# Design review: a minibinder against the active-site face of thioredoxin

The most distinctive residue of this site is a tryptophan, a broad aromatic surface beside the redox-active cysteine pair of thioredoxin, here from a Deltaproteobacteria bacterium. Around it lie a proline and a methionine, a positively charged arginine, and loop backbone open to pairing with a strand. Every structure and every change in binding described here was predicted, not measured.

Target: MSSNTLSFRCPSCGRINRVAPDRLDQSPTCGACHARLDVSGAPVHLDDDELERLVSRSPVPVLVDFYADWCGPCRMLAPTLEELGRRYAGRLIIAKVDTDRHPRTAQQLGVRGIPALYLYDGGRVVDQRTGVQSLAALEQMVRGRLAA
Starting binder, 93 residues: MARVRLVSVDEEGGIIVYRLIVETRNARFEFEIRQKPDGRRVVSIYMPRRDGEEPELGIMFSEEELREYAEEVSDEDLREAIEAVLRVIEELR

Co-folded model of the target and the binder:
């Protein structure tokens, strides 16, 4: 099957939608619930259950940022994740999980120190980084997992 | 022997923020201690790049996590810096 589609998570129901690149400017909607899709690549904010469903079902890699609102280093990383998401919209999903509000997955992974970045591919953690990362480091981290 | 210098104490929305410079024999670190209203603390470590460029790396730990990290870190300068900051934290109690 063609790999010339892009994948976006519905903000309303969480379903992964495939969209042809030439249809991104046509205000695509979710096939399940008809909510408008966000095709910008902006990071999505998830709780632990939403994260578990996303990483187990995503056809593209998922980079997860475990953070807290009042974490200075986490704020330094945020604009870098926004840019990464824009560059790879539809080929990479950026998820953010607030560990003060949703601690389960971070605890299960043994996260100590934030920001903590976990790259999922095929439902498995395939790479991990702790602390602030440059855009170049993040691109290198994900490059081997993106569809050509 | 780590030398700790308190640079500032600020308040941001009920959180007390202590900013510290810690100098060891071979390194200089910037630490930020944030104390939540309930008294719990988190500690951010910024690791400067060589030659005084802006900090290369930032990471935040809870106070408990920082104590655990100190036992595992192999870099002697970083360990000394963390231990010195933990003593400051004890003095803030």

In the target's numbering the tryptophan is W70, followed by C71, G72, P73 and M76; the arginine is R112, and the exposed backbone belongs to I114 and V132. In the starting model, the binder laid strands 3, 4 and 5 across this face. Its R34, K36 and V42 lay against W70, S44 and Y46 covered P73, and I59, M60 and F61 ran along the target's 112–114 and 130–131 loops. The backbones of G58 and M60 hydrogen-bonded to those of V132 and I114. Glutamates E65, E68 and E72 on helix 1 gathered around R112.

1. The first variant was M60A/E65G. In terms of binding the target, it presumably made the binder better than the parent. M60, on strand 5, had rested on the target's C71, P73 and I114; A60 touched W70, C71 and P73 and kept the backbone hydrogen bond to I114. On helix 1, E65 had contacted R112 and hydrogen-bonded through its side chain to the backbone of G113, and G65 gave up both. The binder's E68 now packed against R112 as well as pairing with its charge. The smaller A60 may have let the strand sit closer, but the two swaps were not separated. Both were carried into the new parent.

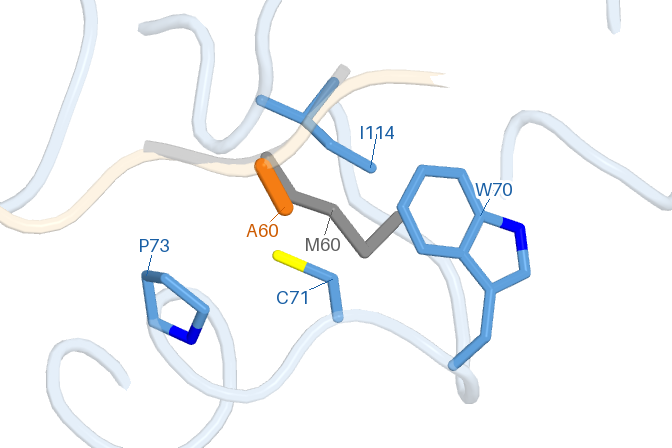
Close-up of M60A, with the old side chain gray, the new one orange and the target's W70, C71, P73 and I114 blue. Throughout, dashed lines are the polar contacts of just the one model drawn; the discussion ignores those that don't recur across predictions.

2. Next came P55H/I59F. Note re this pair: it was predicted to weaken affinity for the target severely. P55, in the loop before strand 5, had sat against the target's M76, and H55 held no lasting contact. I59, on strand 5, had covered G113 and T130; F59 shifted to T130 and G131. The binder's E54 also lost its contact with S134. The bulkier phenylalanine may have fitted this spot poorly, though the histidine could share the blame. The parent stood.

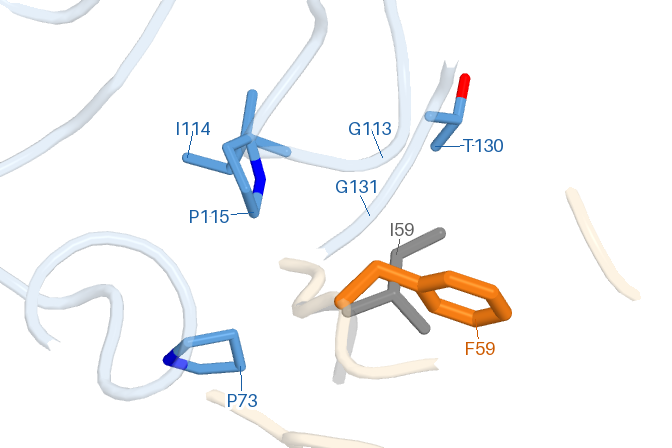
Close-up of I59F beside the target's P73, G113, I114, P115, T130 and G131.

3. E68A/Y69L changed two neighbors on helix 1. Where this pair was made, the binder's predicted affinity slipped. E68 had packed on the target's R112 and formed a salt bridge with it, while A68 only grazed it. Position 69 brushed R112 lightly as either tyrosine or leucine, and E54 again lost S134. Losing a negative charge opposite an arginine is the likeliest reason, although Y69L was never tested alone. The parent was kept.

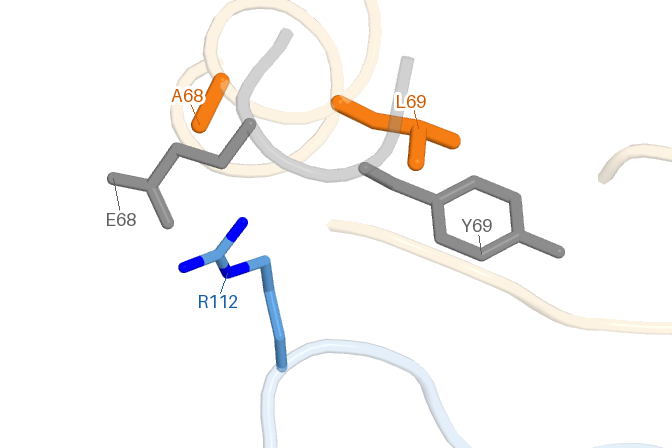
Close-up of E68A and Y69L beside the target's R112.

4. S44A/Y46W altered strand 4, where it faces P73. So, this variant versus the parent: the two were predicted to bind about the same. A44 stayed against the target's P73 just as S44 had. W46 held the P73 and M76 contacts of Y46 and added G72. One large aromatic ring probably did the work of another here, and the extra contact brought no visible gain. Neither swap was carried forward.

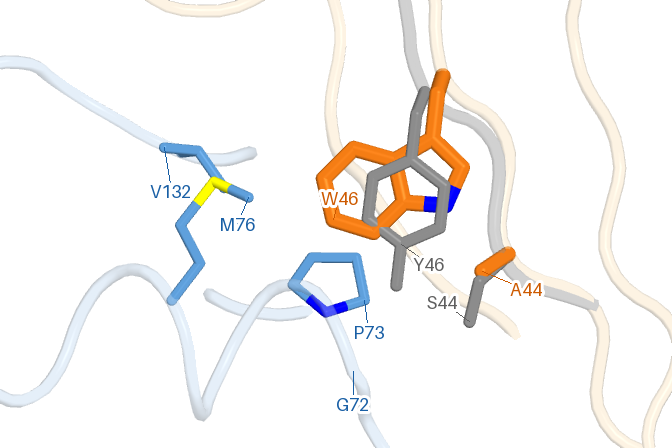
Close-up of Y46W and S44A beside the target's G72, P73, M76 and V132.

5. E54N was a single swap in the loop before strand 5. In our computational screen, it was predicted to leave binding essentially unchanged. E54 had touched the target's S134; N54 instead hydrogen-bonded to T80 and leaned on V132. One set of contacts at the rim seems to have replaced another at no net cost. The parent stayed as it was.

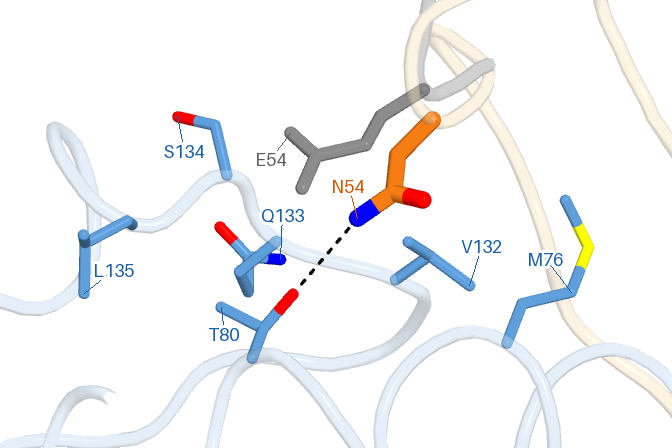
Close-up of E54N beside the target's M76, T80, V132, Q133, S134 and L135.

6. A60P/F61I fell on adjacent residues of strand 5. Within the binder, this change sharply decreased its predicted affinity for the target. A60 had contacted W70, C71 and P73 while its backbone bonded to I114, and F61 had covered R112 and G113. The variant gave no binding model reliable enough to read contacts from. Proline commonly disrupts strands, so P60 is a reasonable suspect, but F61I changed at the same time. The parent was retained.

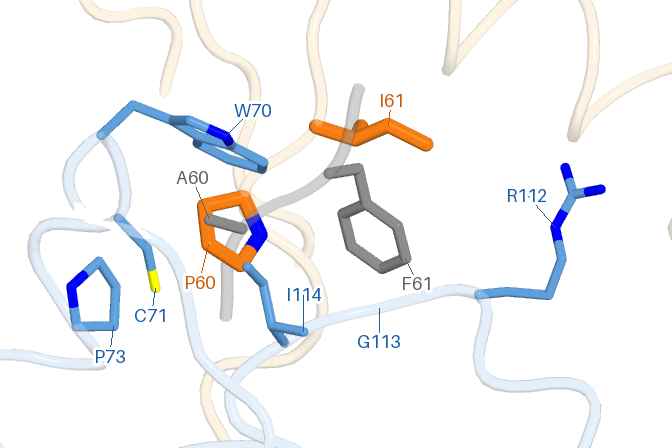
Close-up of A60P and F61I beside the target's W70, C71, P73, R112, G113 and I114.

7. F61H/E72F touched strand 5 and helix 1. In terms of binding the target, it presumably made the binder worse than the parent. F61 had covered the target's R112 and G113, while H61 kept only G113. E72 had formed a salt bridge with R112, and F72 merely skimmed that residue. E68 also stopped packing on R112. Both swaps thinned the contacts around the arginine, and an uncharged F72 could not replace the lost ionic pairing; how the cost divided is unknown. The parent remained.

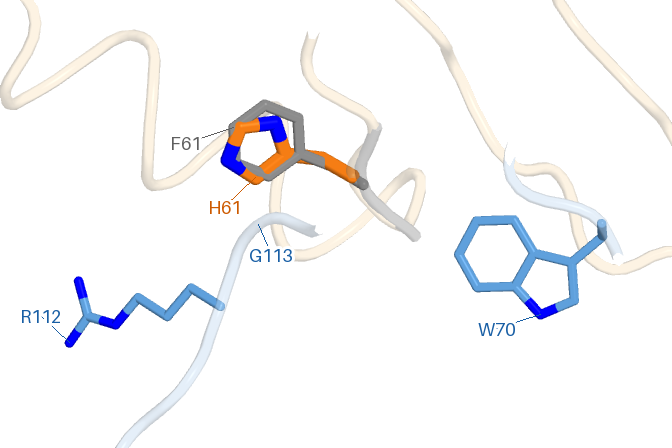
Close-up of F61H beside the target's W70, R112 and G113.

8. E68R/E72L replaced both helix 1 glutamates that paired with R112. Note re this pair: it was predicted to weaken affinity for the target drastically. Each glutamate had made a salt bridge with the target's arginine, and E68 had packed on it too. No dependable model of the variant emerged, so its new contacts are unknown. A positive R68 near a positive R112 would be expected to repel, while L72 removed a second favorable charge. The parent was unchanged.

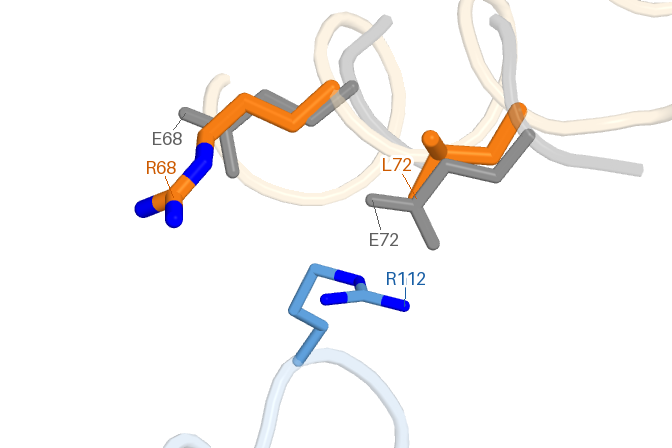
Close-up of E68R and E72L beside the target's R112.

9. E54Q/I59V paired a loop swap with a conservative one on strand 5. Where it was made, the binder's predicted affinity was roughly preserved. Q54 moved from the target's S134 to V132. V59 held G113, as I59 had, and traded T130 for G131. E68 lost its packing on R112, with no evident penalty. Valine is nearly as greasy as isoleucine and only slightly smaller, which may be why it was tolerated. The parent was not replaced.

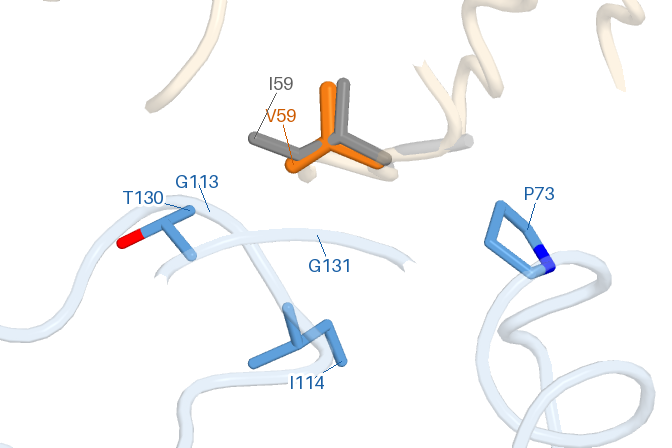
Close-up of I59V beside the target's P73, G113, I114, T130 and G131.

10. Y46E/E72D combined strand 4 with helix 1. So, this variant versus the parent: it was predicted to bind far weaker. Y46 had lain over the target's P73 and M76, and E46 held neither steadily. S44 lost P73 and P55 lost M76, while L57 picked up M76. D72, by contrast, kept the salt bridge to R112 and also packed on it. The contacts therefore point toward Y46E, where a charged side chain replaced an aromatic one on a greasy patch, though the pair was not split. The parent held.

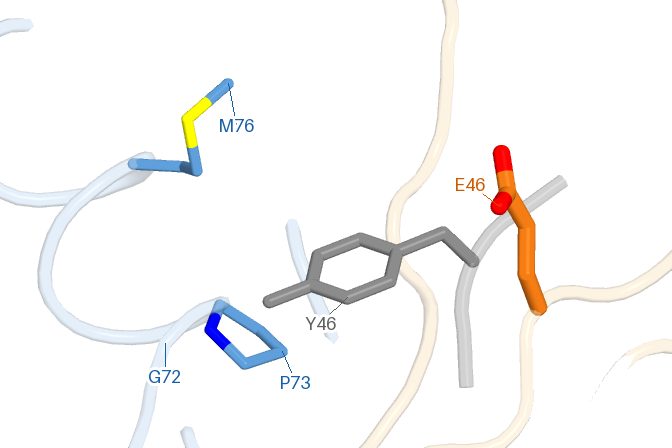
Close-up of Y46E beside the target's G72, P73 and M76.

11. F61Q/E68Q exchanged an aromatic and a charged residue for two neutral polar ones. In our computational screen, it was predicted to weaken binding greatly. F61 had covered R112 and G113, whereas Q61 made a side-chain hydrogen bond to the backbone of G113. Q68 still packed on the target's R112 but lost the salt bridge. One new hydrogen bond apparently did not repay the lost aromatic surface and charge. The parent persisted.

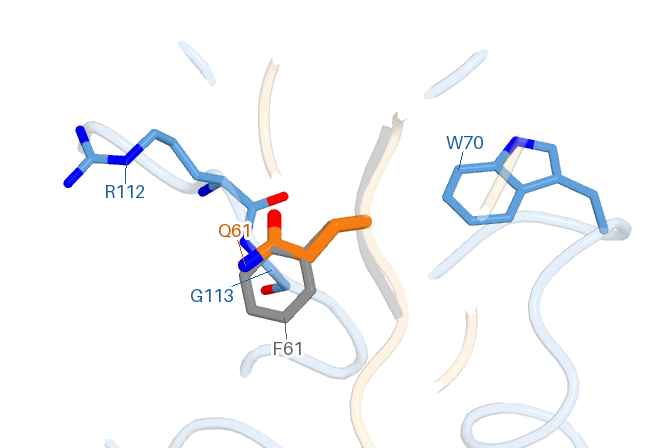
Close-up of F61Q beside the target's W70, R112 and G113.

12. I59R was made alone, in the middle of strand 5. Within the binder, this change greatly decreased its predicted affinity for the target. I59 had rested on the target's G113 and T130, and the arginine variant yielded no trustworthy placement. A long, charged side chain is a poor substitute for a compact greasy one, which probably explains the loss. The parent was kept.

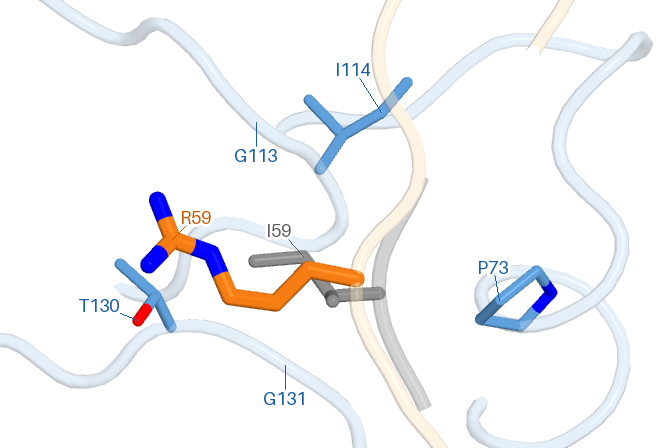
Close-up of I59R beside the target's P73, G113, I114, T130 and G131.

13. R34P/F61A hit strands 3 and 5. In terms of binding the target, it presumably made the binder far inferior to the parent. R34 had made only slight contact with W70, while F61 had covered R112 and G113. The new contacts could not be read, because the model was too uncertain. Shrinking phenylalanine to alanine removes most of its surface, and a proline in a strand could also do harm, so the cause stays open. The parent survived.

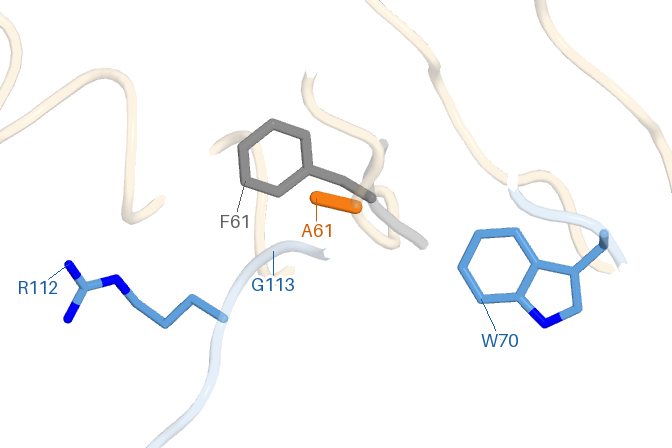
Close-up of F61A beside the target's W70, R112 and G113.

14. K36M/S62L placed two greasy side chains near the tryptophan, from strands 3 and 5. Note re this pair: it was predicted to improve affinity for the target. S62 had scarcely met W70, and L62 lay firmly against it. M36 still made only light contact there, as K36 had. Elsewhere, the binder's R40 formed a salt bridge with the target's D100. The clearest direct gain was leucine's greasy surface on the aromatic ring, but the swaps were tested only together. Both entered the new parent.

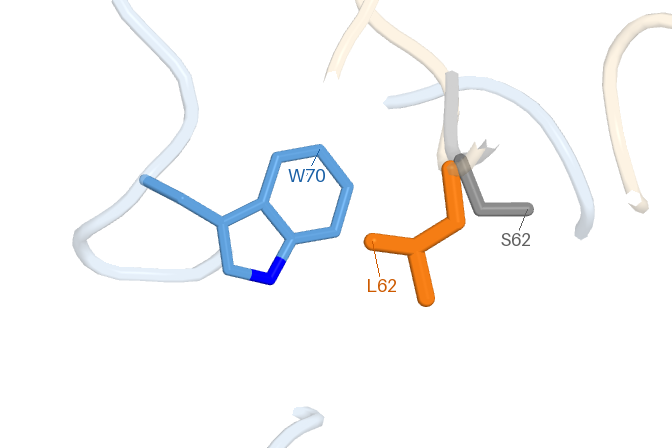
Close-up of S62L beside the target's W70.

15. V42A was a single swap on strand 4. Where it was made, the binder's predicted affinity climbed. V42 had packed on the target's W70, and the smaller A42 still did. M36, previously at the edge of that ring, now packed on it too. Trimming position 42 may have made room for the methionine. V42A joined the parent.

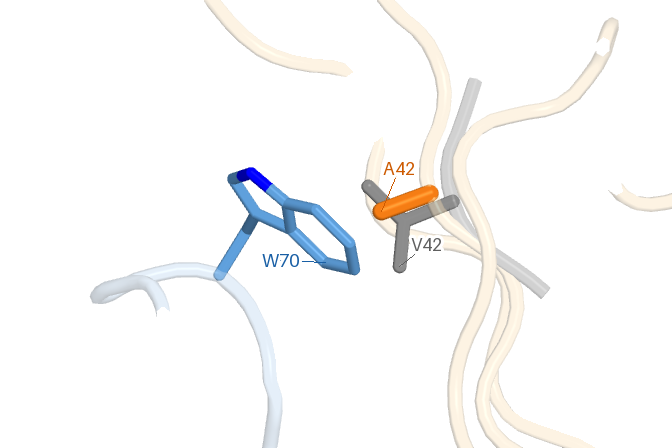
Close-up of V42A beside the target's W70.

16. E80A lay on helix 2, away from the interface. So, this variant versus the parent: they were predicted to bind about the same. Neither E80 nor A80 held a steady contact with the target, which fits the flat result. The parent was left alone.

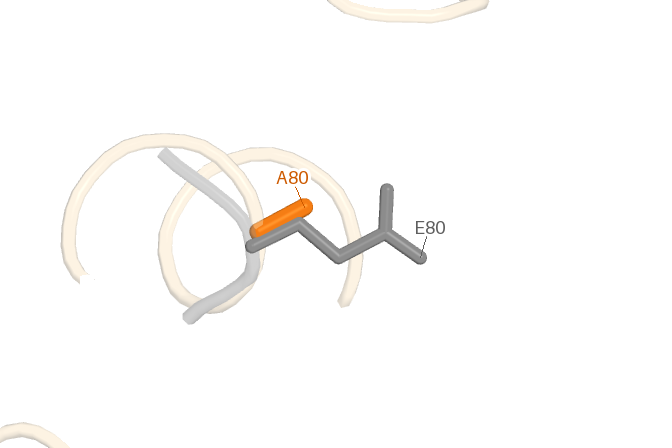
Close-up of E80A, where no target residue is close enough to be drawn.

17. E56V/F61Y lay on strand 5. In our computational screen, it was predicted to leave binding about unchanged. Position 56 had no steady target contact as glutamate or valine. Y61 covered the target's R112 and G113 just as F61 had, presumably because it kept the aromatic ring. The parent was not altered.

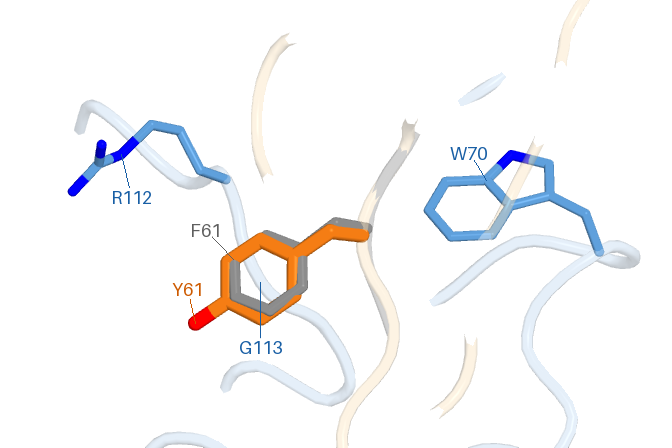
Close-up of F61Y beside the target's W70, R112 and G113.

The best design overall was therefore the V42A variant, which carried M60A, E65G, K36M, S62L and V42A together. It was predicted to bind far better than the starting binder.

Final binder: MARVRLVSVDEEGGIIVYRLIVETRNARFEFEIRQMPDGRRAVSIYMPRRDGEEPELGIAFLEEGLREYAEEVSDEDLREAIEAVLRVIEELR

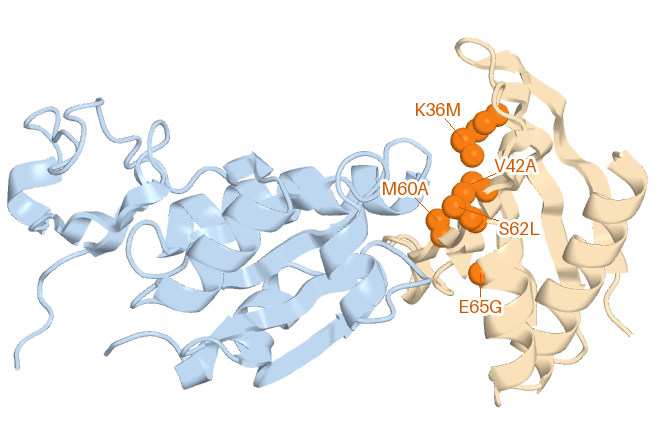
The whole final complex, with the target pale blue, the binder pale orange and the side chains that differ from the start shown as orange spheres.

What this target wants, as far as the predictions go, is a binder strand along its loops, greasy cover on its tryptophan and negative charge at its arginine. Around W70, they favored M36 and L62, introduced together, beside a small A42, the one swap there tested alone. At position 60, alanine came with a gain and proline with a heavy loss, each alongside another swap; a small residue that keeps the backbone bond to I114 looks safest. Position 59 wants a compact greasy side chain: isoleucine or valine served, arginine alone failed badly, and phenylalanine fell in a losing pair.

Position 61 favored an aromatic ring over R112 and G113. Phenylalanine and tyrosine were equivalent, while isoleucine, histidine, glutamine and alanine all appeared in losing pairs. Position 46 likewise accepted tyrosine or tryptophan against P73 and M76, and glutamate there is best avoided. Facing R112, E68 and E72 are worth keeping: every variant that removed either negative charge lost ground, though always with a second swap present. The rim at position 54 and the distant position 80 looked permissive, so changes there are unlikely to buy much.